# Nanobody substitutions against a NifU family protein

The target was a bacterial NifU family protein.

Target sequence: MTNDPLTITDAADASETTDTESDSEVTFEPIDLDTLNETIEYIRPALQSDGGDMVLLGANEGKVTIQLVGACGGCPMSTMTLTAGIERILRDRVPGVNEVIAV

Starting nanobody, numbered sequentially along the chain rather than by an antibody scheme: EVQLVESGGGLVQPGGSLTLSCAASGFDIYYYSMAWYRQAPGKKRELVAGIDRKGSTIYMDSVKGRFTISRDNAKNSVYLQMNSLRAEDTAVYYCATSNASDLERLRNENYFALWGQGTLVTVSS

In silico complex, binder last:
């Protein structure tokens, strides 16, 4: 009987403990990008009928950033009203959306 | 601030090749399906090739096997490799972005919000 020190297995177990500790992420609902994109396509005809459109710039951490273009992008009051309406729709339909910012 | 800029167009003989590039700025193409459209004089704009966020592609029948769309999200760019060019490929080529996830919707230009200014490809014998 040899106590051969070909120690093989112990190093592998150390790496598994770190996997169980990776729950340090903040608890937030990720934005569902597929649903976001489809909801944007649902909204765009109304914007296009007024000569405008919208461009998605980013979708992170509950925040959707858009740019209103064409006729929709020229008036700050119209932009605020449109953004509030878009935000209401996206928050209702898209998991993970908490706010919409127009730039 | 947001824009798509096409480049790589030019004059080429039939059977030749060109690579078109489309650079996006002000936004991340990661969020989009991307497409190349073309418009020949007197014709409606038509889909040439599209690519979704996952890399799946769609092509018009007349360019299958000759054209290849690709995307490089790290460079925020989309490419169209055009081989075996023919006179009927002469057109202005446009890059565009769409939120549509379904490749077949990319055939309808109304699904595209942002368009480049286009780059001219002339195939002349």
């Amino acid at each position: 009987m040899t106590n051969d020190p070909l120690t093989i297995t112990d190093a592998a177990d150390a790496s598994e403990t770190t996997d169980t500790e990776s729950d340090s992420e903040v608890t937030f609902e990720p934005i569902d990008l597929d649903t976001l994109n489809e909801t944007i396509e649902y909204i765009r005809p109304a914007l296009q009928s007024d000569g405008g459109d919208m461009v998605l710039l980013g979708a992170n951490e509950g925040k959707v950033t858009i740019q209103l273009v064409g006729a929709c992008g020229g008036c700050p009051m119209s932009t605020m009203t449109l953004t509030a309406g878009i935000e209401r729709i996206l928050r209702d339909r898209v998991p993970g959306v908490n706010e919409v910012i127009a730039v | 601030e947001v824009q798509l800029v096409e480049s790589g167009g030019g004059l080429v003989q039939p059977g030749g090749s060109l690579t078109l590039s489309c650079a996006a700025s002000g936004f991340d193409i990661y969020y989009y399906s991307m497409a190349w459209y073309r418009q020949a004089p007197g014709k409606k704009r038509e889909l040439v090739a599209g690519i979704d966020r996952k890399g799946s592609t769609i092509y018009m029948d007349s360019v299958k096997g000759r054209f290849t769309i690709s995307r490089d999200n790290a460079k925020n760019s989309v490419y169209l490799q055009m081989n075996s060019l023919r006179a009927e490929d002469t057109a202005v080529y446009y890059c565009a972005t769409s939120n549509a996830s379904d490749l077949e919707r990319l055939r309808n230009e109304n699904y595209f919000a942002l368009w480049g200014q286009g780059t001219l490809v002339t195939v002349s014998s």

All structures and binding outcomes here were predicted from modeled interfaces, not measured.

## 1. N110R

N110R, in the binder's CDR3, gave a predicted gain and became the incumbent, the design on which the next candidate was built. Asparagine and arginine both made a backbone hydrogen bond to target Arg44, so the contacts did not explain the gain.

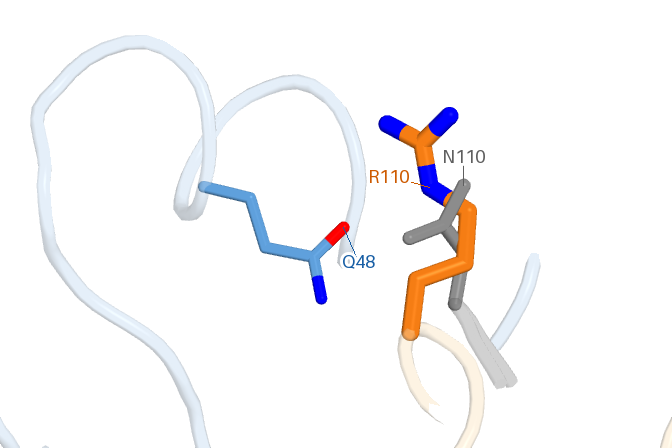
N110R near target Gln48, with the old side chain in gray, the new one in orange and the target in blue. The close-ups each come from a single predicted structure, whose polar contacts are dashed; a bond that most other predictions lack is treated as absent in the text.

## 2. Y30I+D52N+N99T+A113V

With Y30I+D52N+N99T+A113V, predicted affinity increased, and all four substitutions were carried forward. Binder Val113 packed against target Asp53, which alanine had only grazed, and neighboring Leu114 gained contact with target Val55. Thr99 hydrogen-bonded to target Glu41 instead of Asn37 and lost the packing against Ile40. Ile30 gave up tyrosine's contact with target Leu33, while position 52 had no stable partner before or after. No single substitution could be credited.

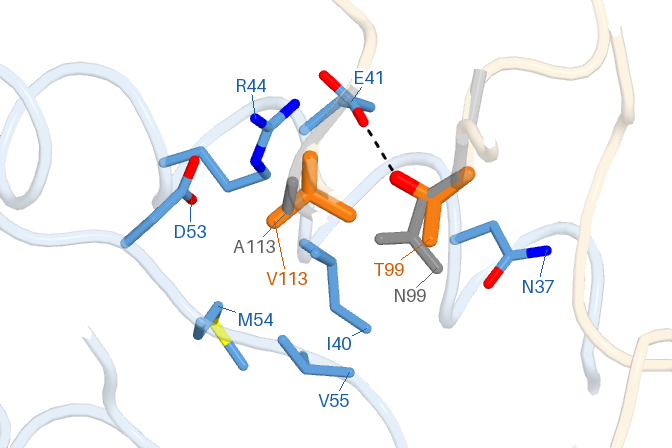
N99T and A113V with target Asn37, Ile40, Glu41, Asp53 and Val55.

## 3. Y31K+R53F+R110K+Y111L

Y31K+R53F+R110K+Y111L produced a large predicted loss. It removed the Tyr31 ring that lay against target Leu33, Leu56, Gly58 and Ala59, along with the Arg53 charge that paired with target Asp34. Either could have mattered, but the candidate could not be placed reliably on the target, leaving its contacts unknown.

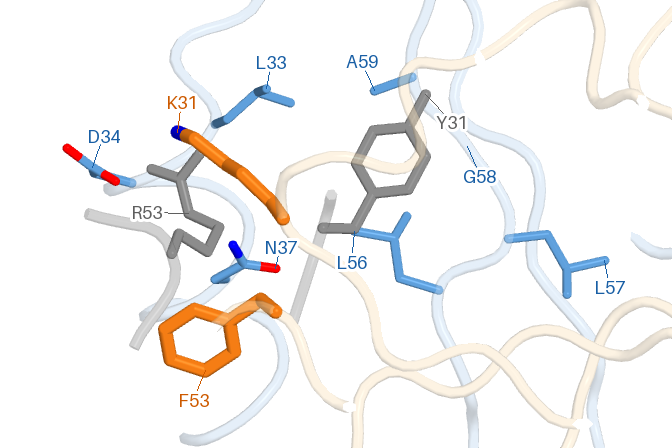
Y31K and R53F with target Leu33, Asp34, Asn37 and Leu56 through Ala59.

## 4. Y31V+R53K+S98T+L114V

Predicted binding was greatly reduced by Y31V+R53K+S98T+L114V, and no dependable complex emerged. Lysine kept the charge at binder position 53, but valines replaced both Tyr31 and Leu114, the partner of target Val55. Lost packing was a plausible cause, though the four effects could not be separated.

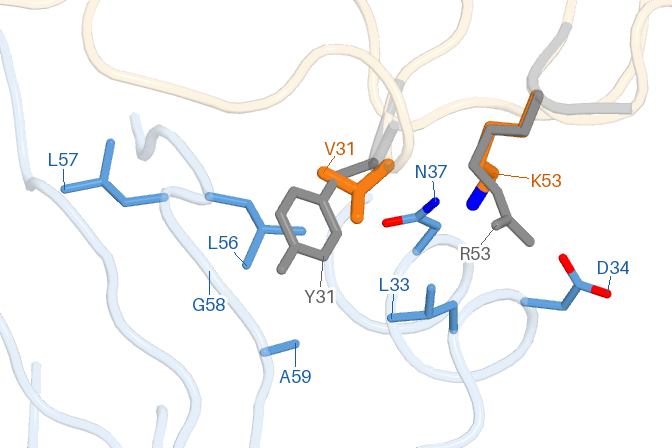
Y31V and R53K laid onto the earlier design's pose, with target Leu33, Asp34, Asn37 and Leu56 through Ala59.

## 5. Y32I+K54I+S98N+Y111W

For Y32I+K54I+S98N+Y111W, predicted affinity decreased sharply. In the incumbent, Tyr32 hydrogen-bonded to the backbone of target Leu56, and Lys54 formed a salt bridge with target Asp34. An isoleucine side chain could do neither, but with four changes and an uncertain binding geometry, the cause stayed open.

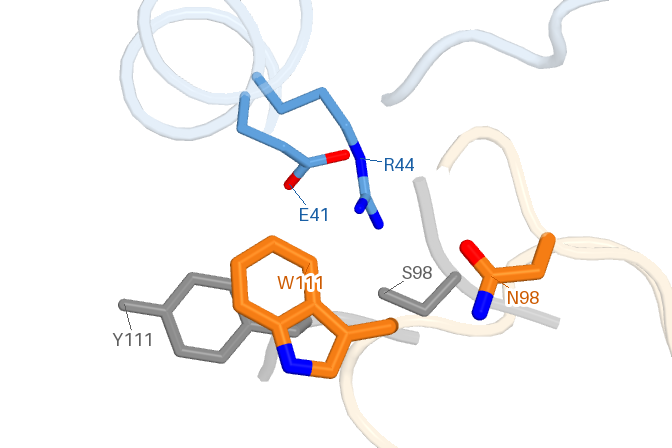
Y111W and S98N with target Glu41 and Arg44.

## 6. T99I

T99I alone caused a large predicted loss. Binder Thr99 had rested against Asn37 and Glu41 on a target helix, hydrogen-bonding to the glutamate. The isoleucine candidate had no trustworthy placement, but a larger, nonpolar side chain probably fitted poorly between these polar groups, covering them without offering a hydrogen bond.

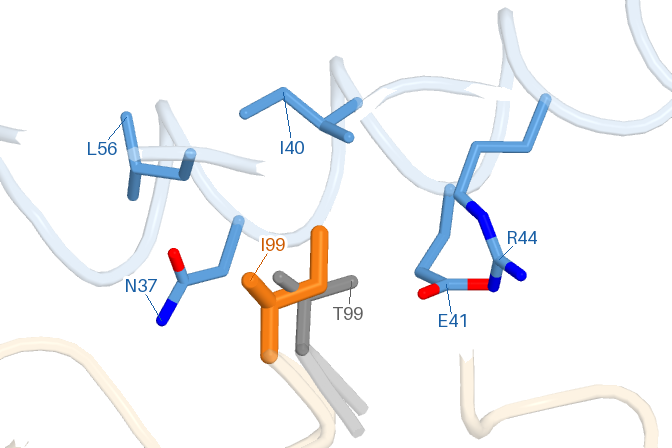
T99I with target Asn37, Ile40, Glu41, Arg44 and Leu56.

## 7. Y32L+R53Y+T99S+F112M

Y32L+R53Y+T99S+F112M left predicted binding much reduced, with the binder's orientation unresolved. Serine preserved a hydroxyl at position 99, but the candidate lacked both the Tyr32 side chain that met target Leu56 and the Arg53 charge facing target Asp34. Both were suspects, and neither was isolated.

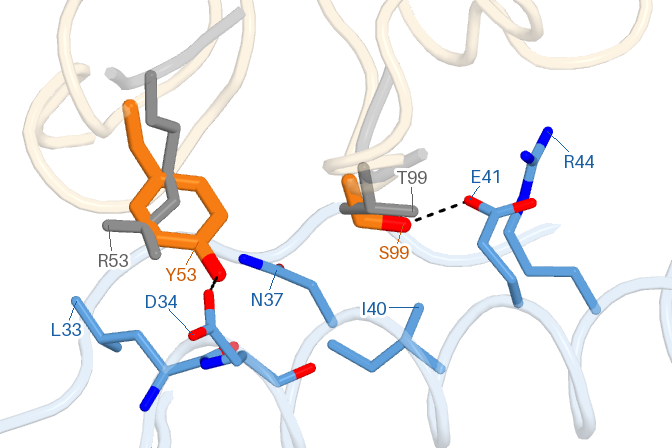
T99S and R53Y with target Leu33, Asp34, Asn37, Ile40 and Glu41.

## 8. Y111K

Predicted binding was essentially unchanged by Y111K, so the incumbent stayed. Binder Lys111 traded the ring's packing against target Glu41 for a salt bridge and kept the backbone hydrogen bond to Arg44. Binder Arg110 also gained a backbone hydrogen bond to target Gln48. The new ion pair may have only repaid the lost packing and the cost of shedding water.

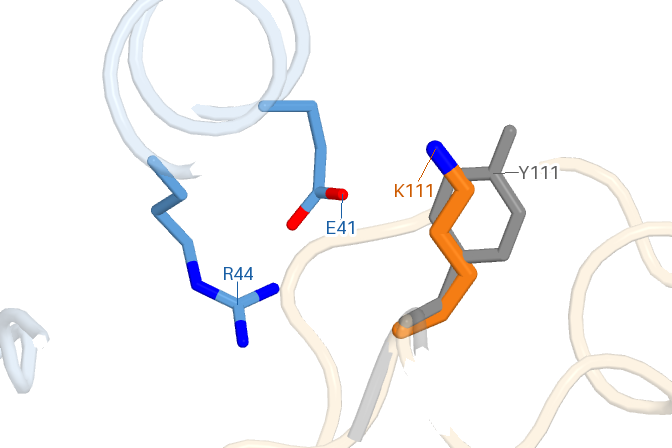
Y111K with target Glu41 and Arg44.

## 9. K54R

K54R made no appreciable difference to predicted affinity and was not kept. Lys54, in CDR2, had formed a salt bridge with target Asp34, whereas arginine only brushed it. That bridge therefore seemed dispensable, perhaps because binder Arg53 already paired with the same carboxylate.

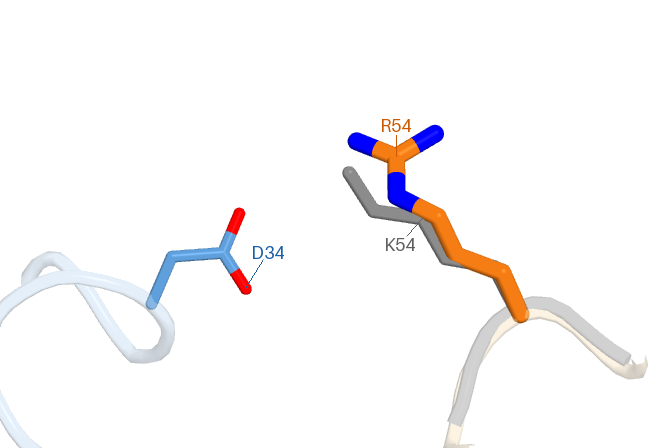
K54R with target Asp34.

## 10. Y31V

With Y31V alone, predicted affinity decreased steeply. At this CDR1 position, valine kept the backbone hydrogen bond to target Asn37 and the packing against Leu56. It lost the packing against Leu33, Gly58 and Ala59 and the hydrogen bond to the Ala59 backbone. Elsewhere, binder Val113 gained contact with target Val55, and binder Lys54 lost its salt bridge. Valine was apparently too short to span the target's helix and strand as tyrosine had.

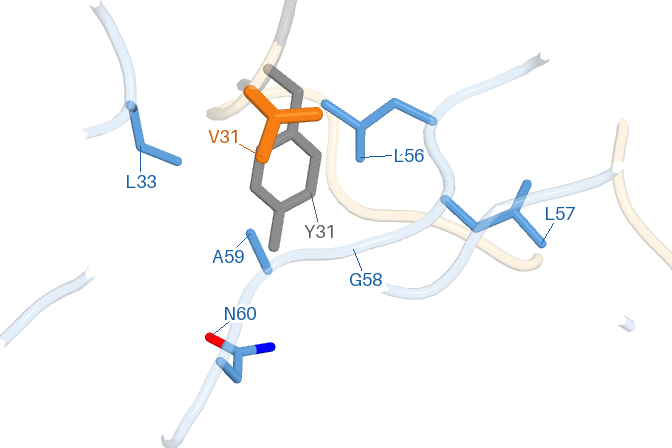
Y31V with target Leu33 and Leu56 through Asn60.

## 11. S101K

S101K, in CDR3, brought a predicted loss. Serine had only skimmed target Asp34 and Glu38. Lysine packed against Asp34 and formed a salt bridge with it, while the bridge from binder Lys54 disappeared. A third positive side chain around one carboxylate may have added more crowding and repulsion than attraction.

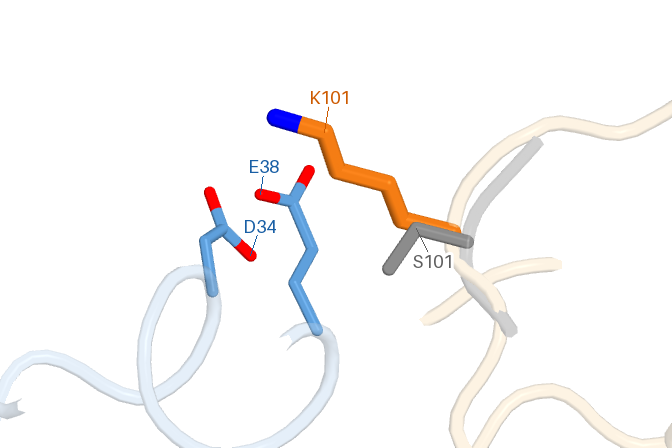
S101K with target Asp34 and Glu38.

## 12. Y111S

Y111S left predicted binding about the same, and the incumbent retained tyrosine. Serine lost the packing against target Glu41 but preserved the backbone hydrogen bond to Arg44, and binder Arg110 again gained one to target Gln48. Together with Y111K, this suggested that the backbone mattered more here than the side chain.

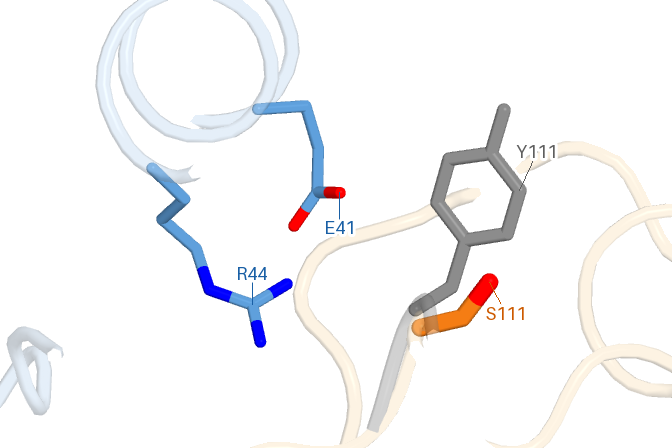
Y111S with target Glu41 and Arg44.

## 13. Y32W+R105K+Y111E+F112Y

A large predicted loss followed Y32W+R105K+Y111E+F112Y, which yielded no reliable bound arrangement. Judging from the incumbent, Glu111 might have repelled target Glu41, Trp32 might have fitted poorly against target Leu56, and Lys105 might have altered the salt bridge to target Glu38. These possibilities could not be told apart.

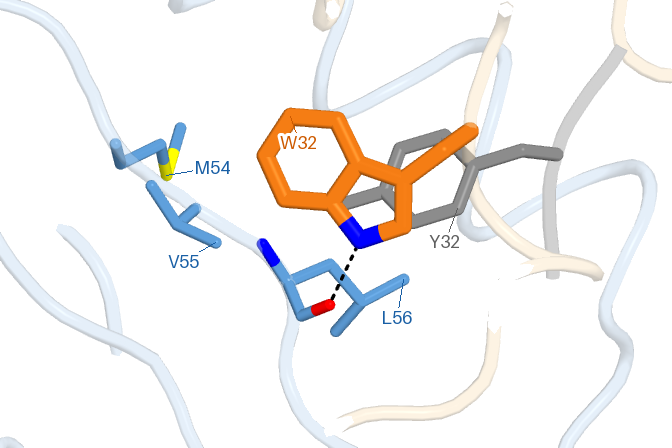
Y32W with target Met54, Val55 and Leu56.

## 14. S98N

S98N greatly reduced predicted binding. Binder Ser98 had made only glancing contact with target Glu41, and asparagine made no lasting contact, so the interface did not account for a loss this large. A small residue may have been needed to preserve the shape of CDR3.

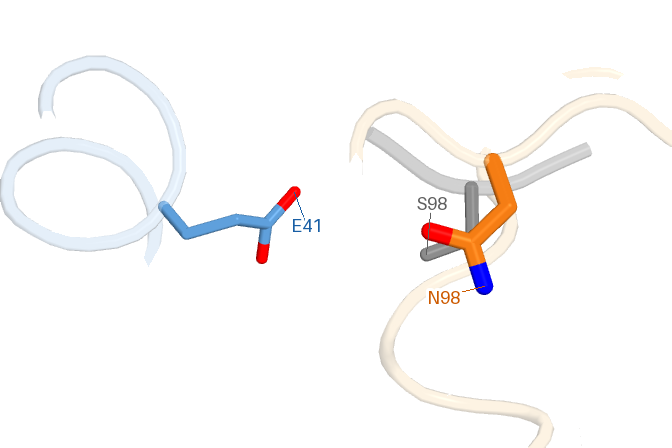
S98N with target Glu41.

## 15. R53N

Predicted affinity decreased sharply with R53N, and the complex could not be modeled with confidence. Binder Arg53 had both packed against target Leu33 and formed a salt bridge with Asp34. Short, neutral asparagine lacked the charge and probably the reach for this double role.

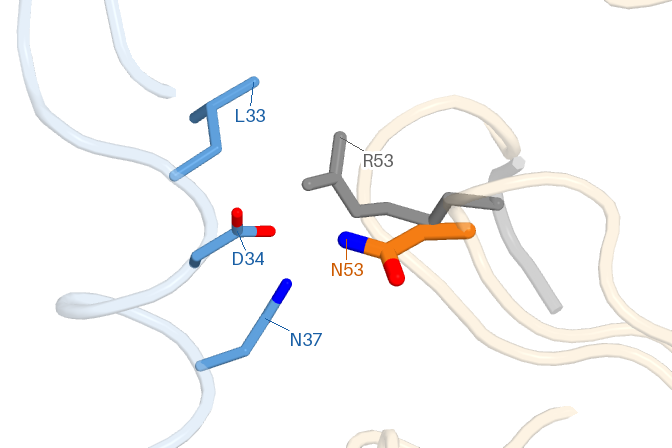
R53N with target Leu33, Asp34 and Asn37.

## 16. R53H+R110Q+F112Y+V113L

R53H+R110Q+F112Y+V113L gave a large predicted loss and no credible bound geometry. In the incumbent, Arg110 and Phe112 had only grazed the target, while Val113 packed against target Asp53. Given R53N, removing Arg53 was the likeliest cause, although the other substitutions could have contributed.

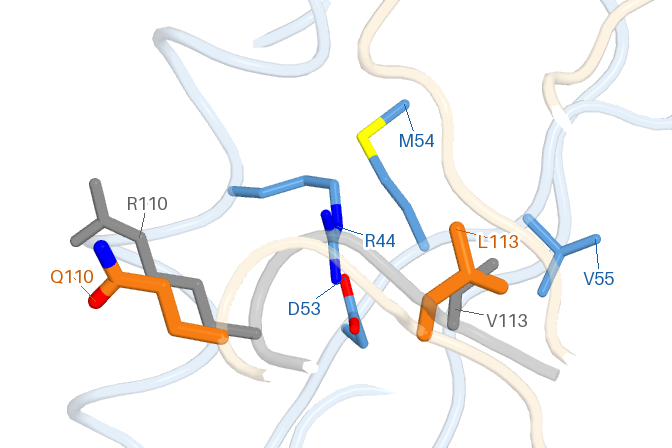
V113L and R110Q with target Arg44, Asp53, Met54 and Val55.

## 17. T99N

T99N improved predicted binding, and this candidate became the incumbent. The return to the starting asparagine exchanged a hydrogen bond to target Glu41 for one to Asn37. It also restored packing against Ile40 while keeping that against Asn37 and Glu41. The amide seemed to combine the polarity isoleucine lacked with more reach than threonine, suggesting that candidate 2 had gained despite N99T.

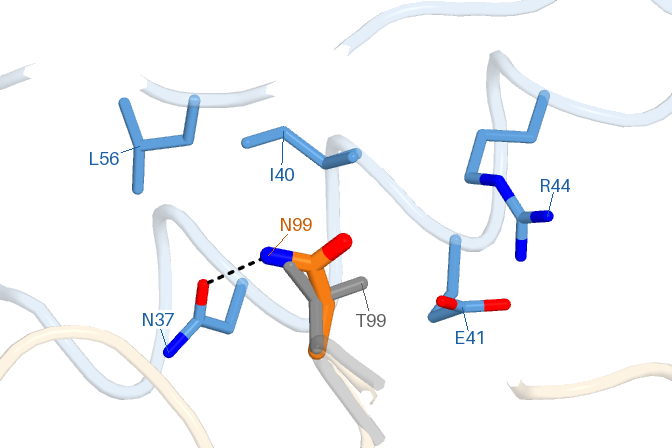
T99N with target Asn37, Ile40, Glu41, Arg44 and Leu56.

## 18. N52D

With N52D, predicted binding was effectively unchanged, and Asn52 stayed. Neither side chain at this CDR2 position held a stable contact with the target, consistent with the added charge having little effect.

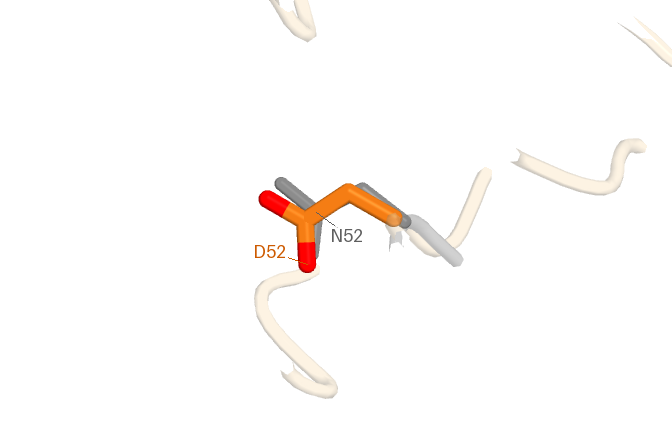
N52D, with no target residue close enough to be drawn.

## The overall best design

Candidate 17 was the best design, with a large predicted gain over the start. It differed from the start by Y30I+D52N+N110R+A113V.

Final sequence: EVQLVESGGGLVQPGGSLTLSCAASGFDIIYYSMAWYRQAPGKKRELVAGINRKGSTIYMDSVKGRFTISRDNAKNSVYLQMNSLRAEDTAVYYCATSNASDLERLRNERYFVLWGQGTLVTVSS

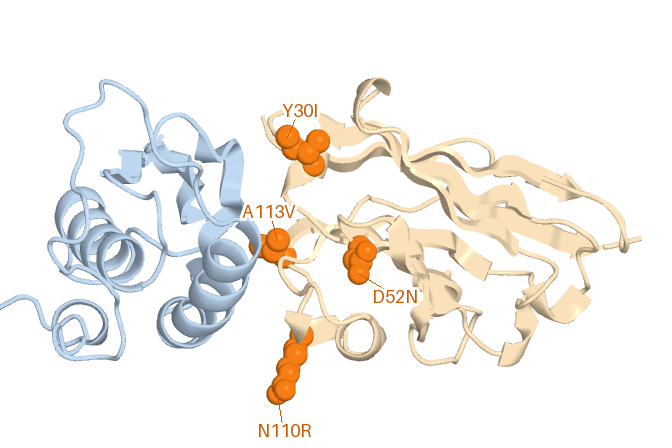
The final complex, with the target in pale blue, the binder in pale orange and side chains that differ from the start as orange spheres.

## What the predictions favored

In CDR1, the predictions favored tyrosine at position 31, long enough to cover target Leu33 and the Leu56 to Ala59 strand and to hydrogen-bond to its backbone. Binder Tyr32 engaged target Leu56 beside it, though it was never varied alone. Along the target helix, they favored a long, positive arginine at binder position 53 for Leu33 and Asp34, and a polar asparagine at 99 for Asn37, Ile40 and Glu41.

Binder Arg105 paired with target Glu38, while the aliphatic Val113 and Leu114 packed against target Arg44, Asp53 and Val55, although their separate contributions were untested. Arginine was preferred to asparagine at 110 for no evident reason, and position 111 tolerated lysine or serine.

The predictions argued against shrinking binder Tyr31, replacing Arg53 with a short neutral residue, putting a bulky nonpolar residue at 99, enlarging Ser98 or crowding target Asp34 with another positive charge.